# A nanobody against the strand and helices of a RelE/ParE family toxin

A glutamate projects from one helix of the target, a type II toxin-antitoxin system RelE/ParE family toxin, offering its carboxylate to nearby hydrogen-bond donors. Around it lie a second helical surface and the N-terminal strand. All structures and outcomes here are model predictions, not experimental results.

Target: MRTIVFTPDAHDDIDTAHHWYEQRRAGLGATFESAIEAALAQVQRAPERLPLTVEPFRRVAVRRFPHHIYYRFDAQRIVVLLVFRTAQDPAKALGRLSAH

Starting nanobody: QVQLVESGGGLVQPGRSLRLSCAASGYKGRILASAWYRQAPGKQRELVASILFLGTTNYADSVKGRFTISRDNGKNTVYLQMNSLKPEDTAVYYCNVGIEDYWGQGTQVTVSS

Here is the predicted structure of the unmutated complex.
């Protein structure tokens, strides 16, 4: 049983996206968070099965939303590094990952 | 800066209940994930229970059916209801609110006759 923890960057990413979606429609932020939870459940089942981005970081798509979750893991934890909007320049994701 | 305050520990007899609380202050936004850990003397810190932001929970096998993790969305507070306490549950209990490397000072739970 691996726990899920978030970096401050990942927490800020989720909070920013949540507020953005709520401004579009009440309740859409909660729907977004549900999709994140489902993606993290997928990671928990087999964190090594998802694509490597840059060692040791992997990513998972958030279904129905234009976001990827970037994470690393060990025997005890899954550490969520970013929740990155896919319309942004991929080089920005790499730059943010290198700070971790 | 995030501050975590665990409370609710104490000395109780076997079979009794305690409710632990973990209050987070200085936390930007909502608590997205939370967990309770415990560390008994001479043992490694172990995960007891965890909860994600929409209520998915996980429990250590040793506490399943006896302990319940929950949270109050309006108070940025996470709880651990501990029923049917056993001497083996004696430990310092720590909360984590889903941010890497942030820990409170813990609350002592002692279960003895």

Numbering is sequential along each chain. That glutamate is target E37, and the nanobody's CDR2 gathers around it. CDR1 faces target F6 on the strand, H11 on the first helix and E33 on the second, while the framework meets target M1 and T3. Each mutant is compared with the baseline, the best design up to that point.

## Around the strand and first helix

The first mutant is R30A+S50T. In CDR1, R30 forms a salt bridge with target E33 and a backbone hydrogen bond to H11; in CDR2, S50 only grazes target T3. Placed in the baseline, the pair shifts predicted binding unfavorably. No reliable pose emerges. Losing the salt bridge is a plausible cause, though S50T may contribute.

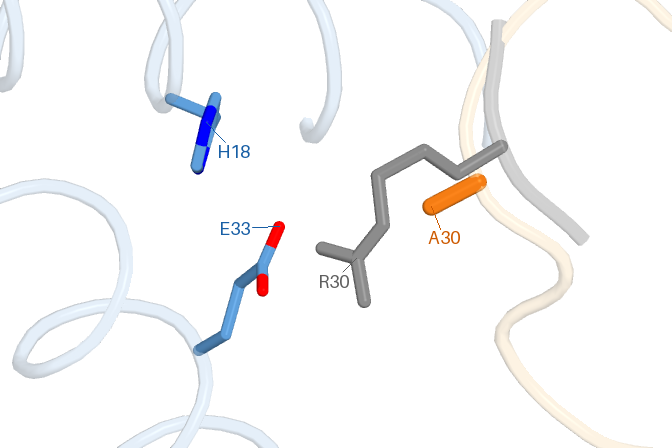
R30A near target H18 and E33, with the old side chain gray, the new one orange and target residues blue. Throughout, dashed lines are the polar contacts of just the one model drawn; the text goes by what most predictions agree on, which may be fewer bonds.

A33Y replaces a CDR1 methyl group that rests on target F6. Due to this mutation, the predicted interaction is undermined. The complex has no dependable pose, so I can only suspect that this version of the binder struggles to seat the ring.

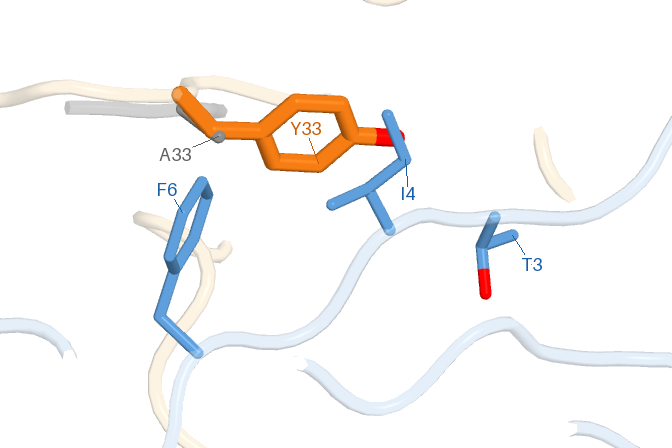
A33Y beside target T3, I4 and F6.

G29R adds a side chain where CDR1 merely brushes target H11 and D15. My guess from the prediction is that it strengthens binding, and it becomes the baseline. The arginine lies against target P8 and H11 and forms a salt bridge with D12. Reaching this acidic patch apparently outweighs losses elsewhere, including binder Y27's hydrogen bond to target H11.

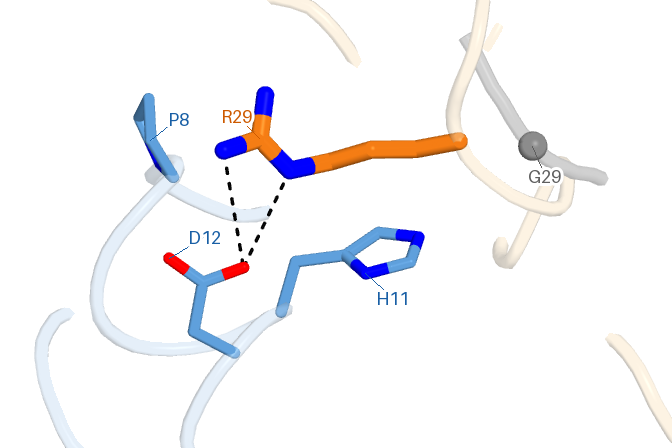
G29R with target P8, H11 and D12, the earlier binder laid onto the new pose.

Next comes L32I+N58R. In CDR1, L32 sits against target F6 and H11; in CDR2, N58 touches target M1 and hydrogen-bonds to Q44. Basically, the pair pushes predicted binding downward. Both new residues keep the same partners, although binder L52 loses target I4 and binder F53 picks up I14. These contacts do not clearly explain the decline.

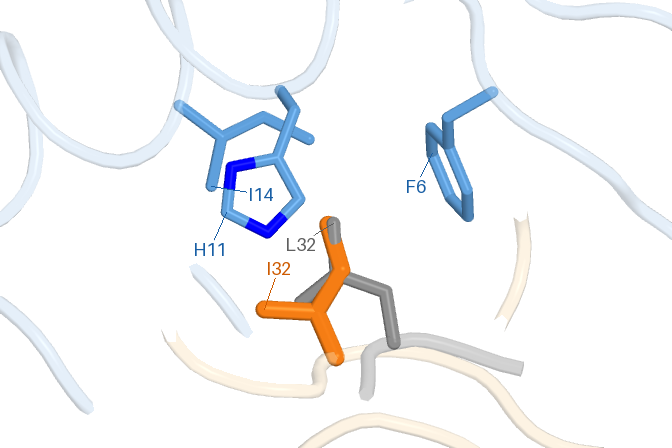
L32I among target F6, H11 and I14.

A33Y is now tried with R29 present, again replacing the alanine against target F6. Placed in this baseline, it leaves predicted binding about where it was and is not kept. The tyrosine covers target T3, I4 and F6 and hydrogen-bonds to T3. Meanwhile binder L47 loses T3, L52 loses I4, and E100 loses its salt bridge to target R72, so gains and losses may cancel.

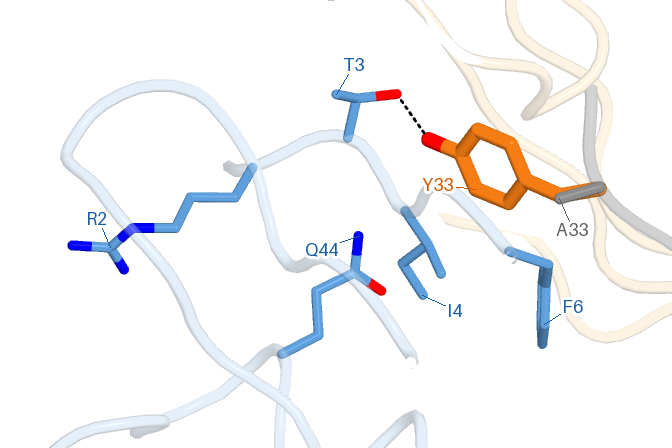
A33Y with target R2, T3, I4, F6 and Q44.

R29S+G98W changes the arginine contacting target P8, H11 and D12, along with a CDR3 glycine whose backbone pairs with that of target F6. Due to these mutations, the modelled interaction is severely undermined. There is no trustworthy pose. Serine cannot form the salt bridge, and tryptophan could crowd the strand; either might be responsible.

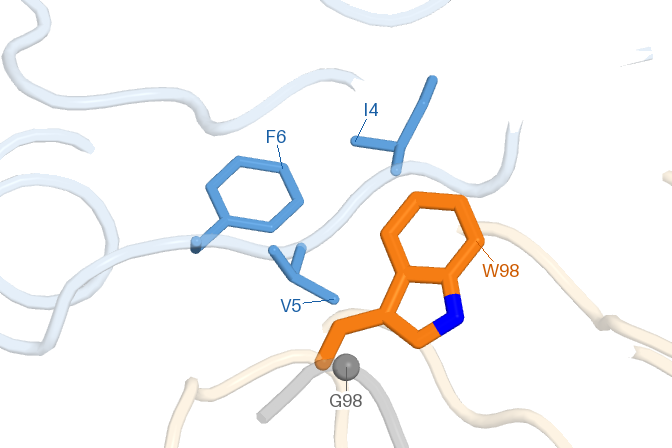
G98W beside target I4, V5 and F6.

## CDR2 and the second helix

In L54Y+N58A, the original leucine lies along target E33, S34 and E37, with a backbone hydrogen bond to E37, while the asparagine contacts target M1 and Q44. I expect the pair to strengthen binding, and both mutations enter the baseline. Y54 keeps the backbone bond, rests on target A30 and E33, and hydrogen-bonds to E33. A58 retains M1 but gives up the bond to Q44. A ring with a polar tip plausibly suits this partly charged helix face, but the credit cannot be divided.

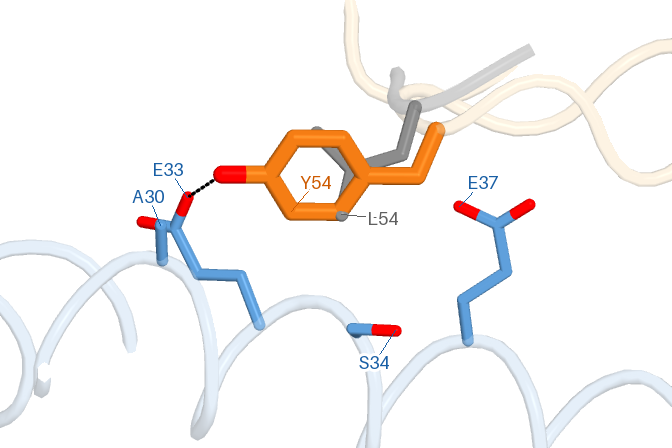
L54Y along target A30, E33, S34 and E37.

R30I+T56D alters an arginine that now bridges target D15 and E33, and a CDR2 threonine that hydrogen-bonds to target E37 through both backbone and side chain. Basically, this pushes predicted binding far downward. No convincing pose remains. Both mutations look electrostatically costly, since one removes a positive charge between carboxylates and the other puts a negative charge beside E37.

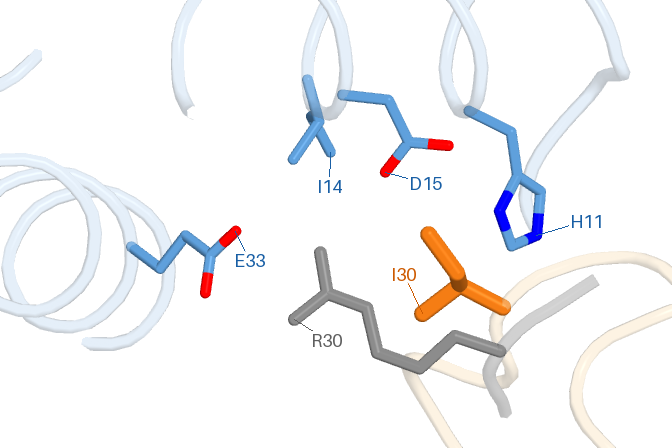
R30I with target H11, I14, D15 and E33, the mutant laid onto the earlier pose.

L52I moves the branch point of a CDR2 side chain resting on target I4 and E37. Placed in the baseline, it shifts computed binding unfavorably. Isoleucine keeps both partners, binder F53 gains target F6 and E37, and binder L47 loses target R2. The contacts give no clear reason, though branching close to the backbone may fit less comfortably here.

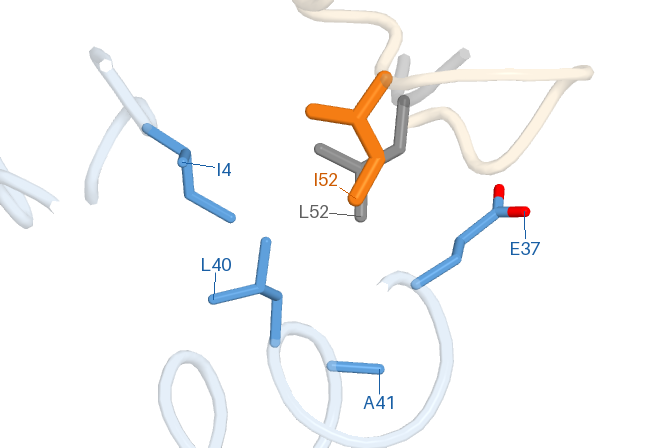
L52I near target I4, E37, L40 and A41.

## Where CDR1 and CDR2 share the surface

A33Y is tried on the baseline carrying R29, Y54 and A58, where the alanine touches target I4 and F6. Due to the mutation, the predicted interaction is reinforced, and Y33 is carried forward. The ring spans target T3, I4 and F6, with hydrogen bonds to T3 and the I4 backbone. Binder L52 trades target I4 for F6, and the backbone of binder F53 bonds to target E37. Since this same mutation was first harmful and then neutral, I infer that its value depends on how the neighboring loops sit.

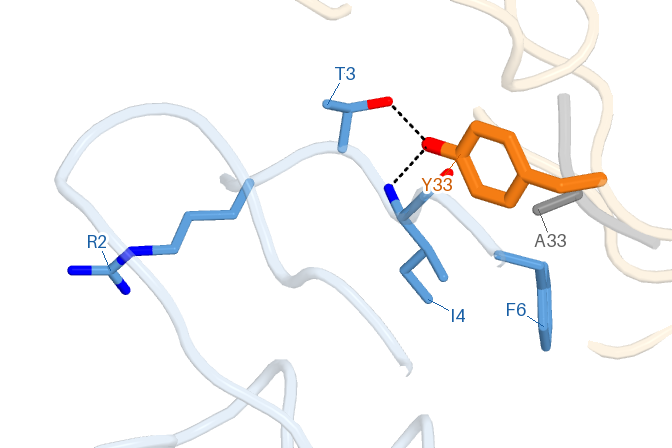
A33Y against target R2, T3, I4 and F6.

G55N replaces a CDR2 glycine that only skims target E37. My reading of the prediction is that it weakens binding. N55 makes a backbone hydrogen bond to E37, but binder F53 loses its own, and binder Y33 and Y37 lose their bonds to target T3. Glycine may permit a loop shape that other residues strain.

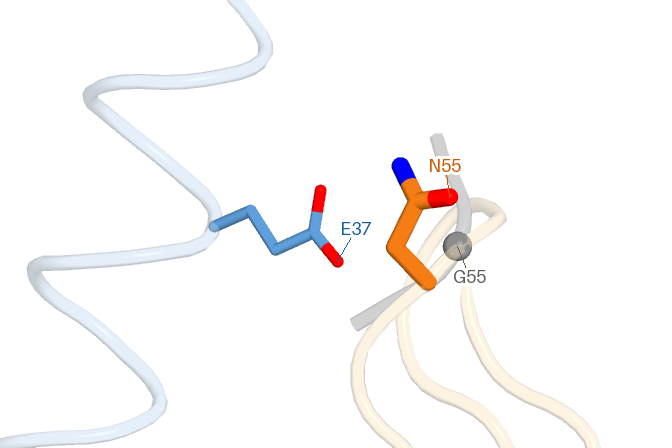
G55N next to target E37.

R30Y, on its own, replaces the arginine that bridges target D15 and E33 and bonds through its backbone to H11. Basically, it pushes modelled binding steeply downward. The tyrosine leans on E33, but the salt bridges and the backbone bond are gone. This is the cleanest evidence that the position needs charge, which bulk apparently cannot replace.

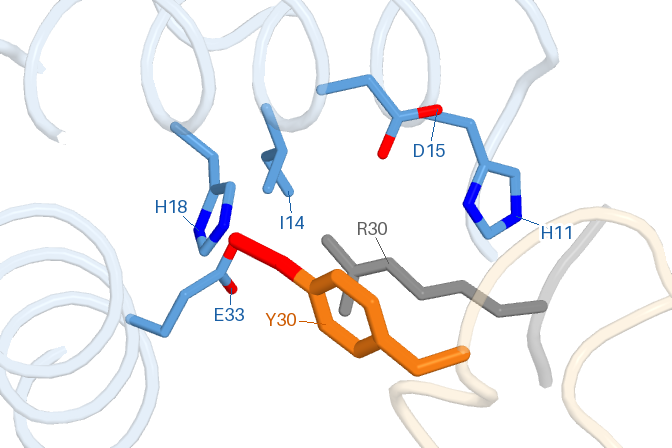
R30Y among target H11, I14, D15, H18 and E33.

L32V+G55A shortens the leucine on target F6 and H11 and adds a methyl group to the glycine near target E37. Placed in the baseline, the pair shifts predicted binding very unfavorably. V32 keeps H11 but no longer reaches F6, and A55 makes no lasting contact. Binder L52 also loses F6. Poorer cover of that ring and a strained CDR2 are both plausible causes.

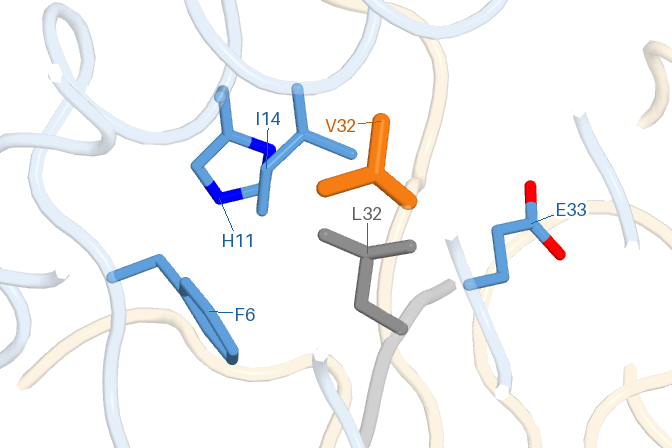
L32V near target F6, H11, I14 and E33.

R30Y+F53L changes the arginine between target D15 and E33 together with the phenylalanine whose backbone bonds to target E37. Due to the pair, the computed interaction is badly undermined. The binder finds no credible pose. R30Y was already very damaging alone, so this says little about F53L.

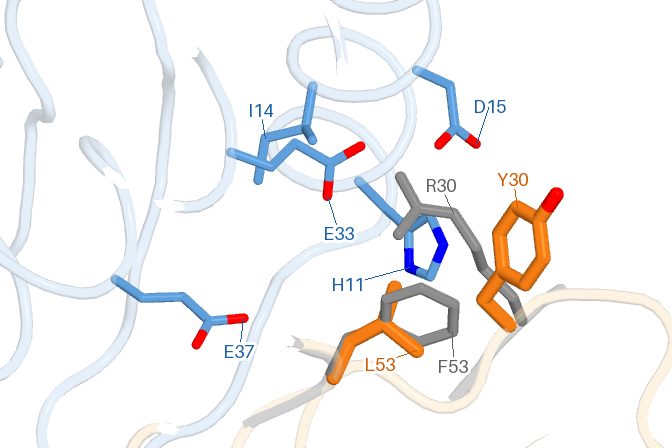
R30Y+F53L with target H11, I14, D15, E33 and E37, the mutant laid onto the earlier pose.

## The rim of the interface

G98K+I99D changes CDR3, where the glycine now only brushes target I4, V5 and F6 and the isoleucine has no persistent partner. My guess, going by the model, is that the pair strengthens binding, and both mutations are kept. K98 makes no stable contact and D99 scarcely reaches F6. Binder R29 gains a salt bridge to target D15 while leaving P8, and the hydrogen bonds from binder R30 to H11 and Y33 to T3 disappear. Any benefit seems indirect, and the contacts do not settle its origin.

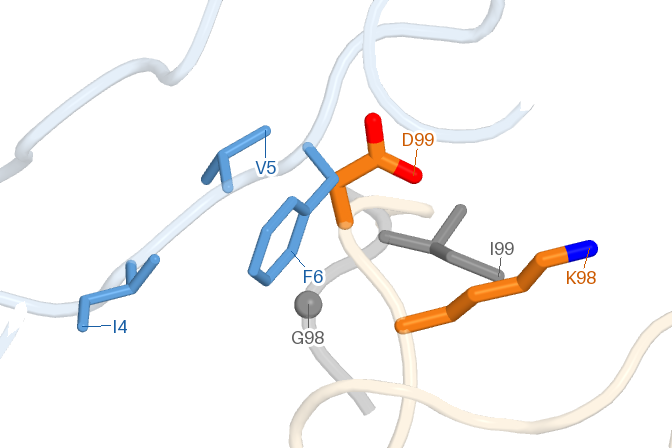
G98K+I99D beside target I4, V5 and F6.

A58V+Y59K alters the end of CDR2, where the alanine lightly touches target M1 and Q44 and the tyrosine grazes M1. Basically, it pushes predicted binding sharply downward. V58 sits against M1 and Q44, K59 has no steady partner, and binder R29 loses its salt bridge to target D15. The extra bulk may nudge the whole binder, or losing the tyrosine may disturb the nanobody itself.

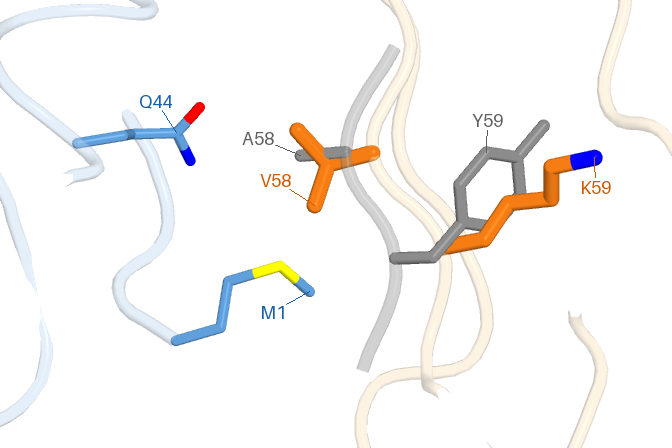
A58V+Y59K near target M1 and Q44.

## What this surface asks of a binder

The best design carries G29R, A33Y, L54Y, N58A, G98K and I99D. Its modelled interface is confident, and it is predicted to bind far better than the starting nanobody.

Final nanobody: QVQLVESGGGLVQPGRSLRLSCAASGYKRRILYSAWYRQAPGKQRELVASILFYGTTAYADSVKGRFTISRDNGKNTVYLQMNSLKPEDTAVYYCNVKDEDYWGQGTQVTVSS

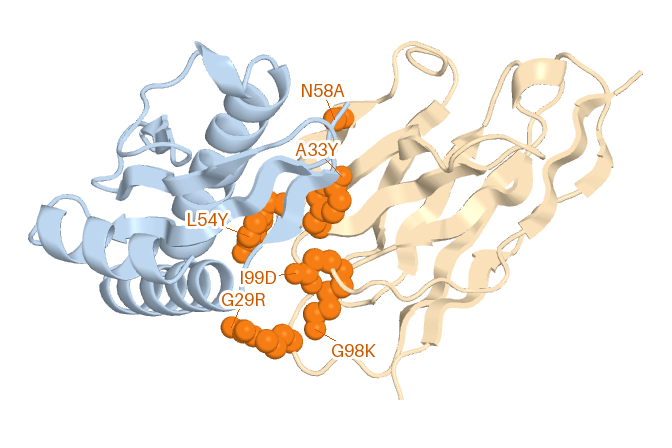
The final complex, with the target pale blue, the binder pale orange and side chains that differ from the start as orange spheres.

The predictions favor positive charge in CDR1, with binder R29 meeting target D12 and D15 and binder R30 meeting target D15 and E33. Over target F6 they favor nonpolar cover from binder L32 and L52. Tyrosine at binder position 33 extends that cover along the strand, but helps only in a suitable background. Framework Y37 and L47 hold the target's N-terminus.

Target E37 is best served by hydrogen-bond donors, namely the backbone of binder residues 53 to 56 and the T56 hydroxyl, with glycine kept at 55. Binder Y54, A58, K98 and D99 are favored only as the pairs in which they arrived.

The predictions argue against removing the charge at binder position 30, swapping L52 for isoleucine, or adding a side chain at 55. More tentatively, because these mutations had partners, they discourage β-branching at binder 32, an acid at 56 and larger side chains at 58.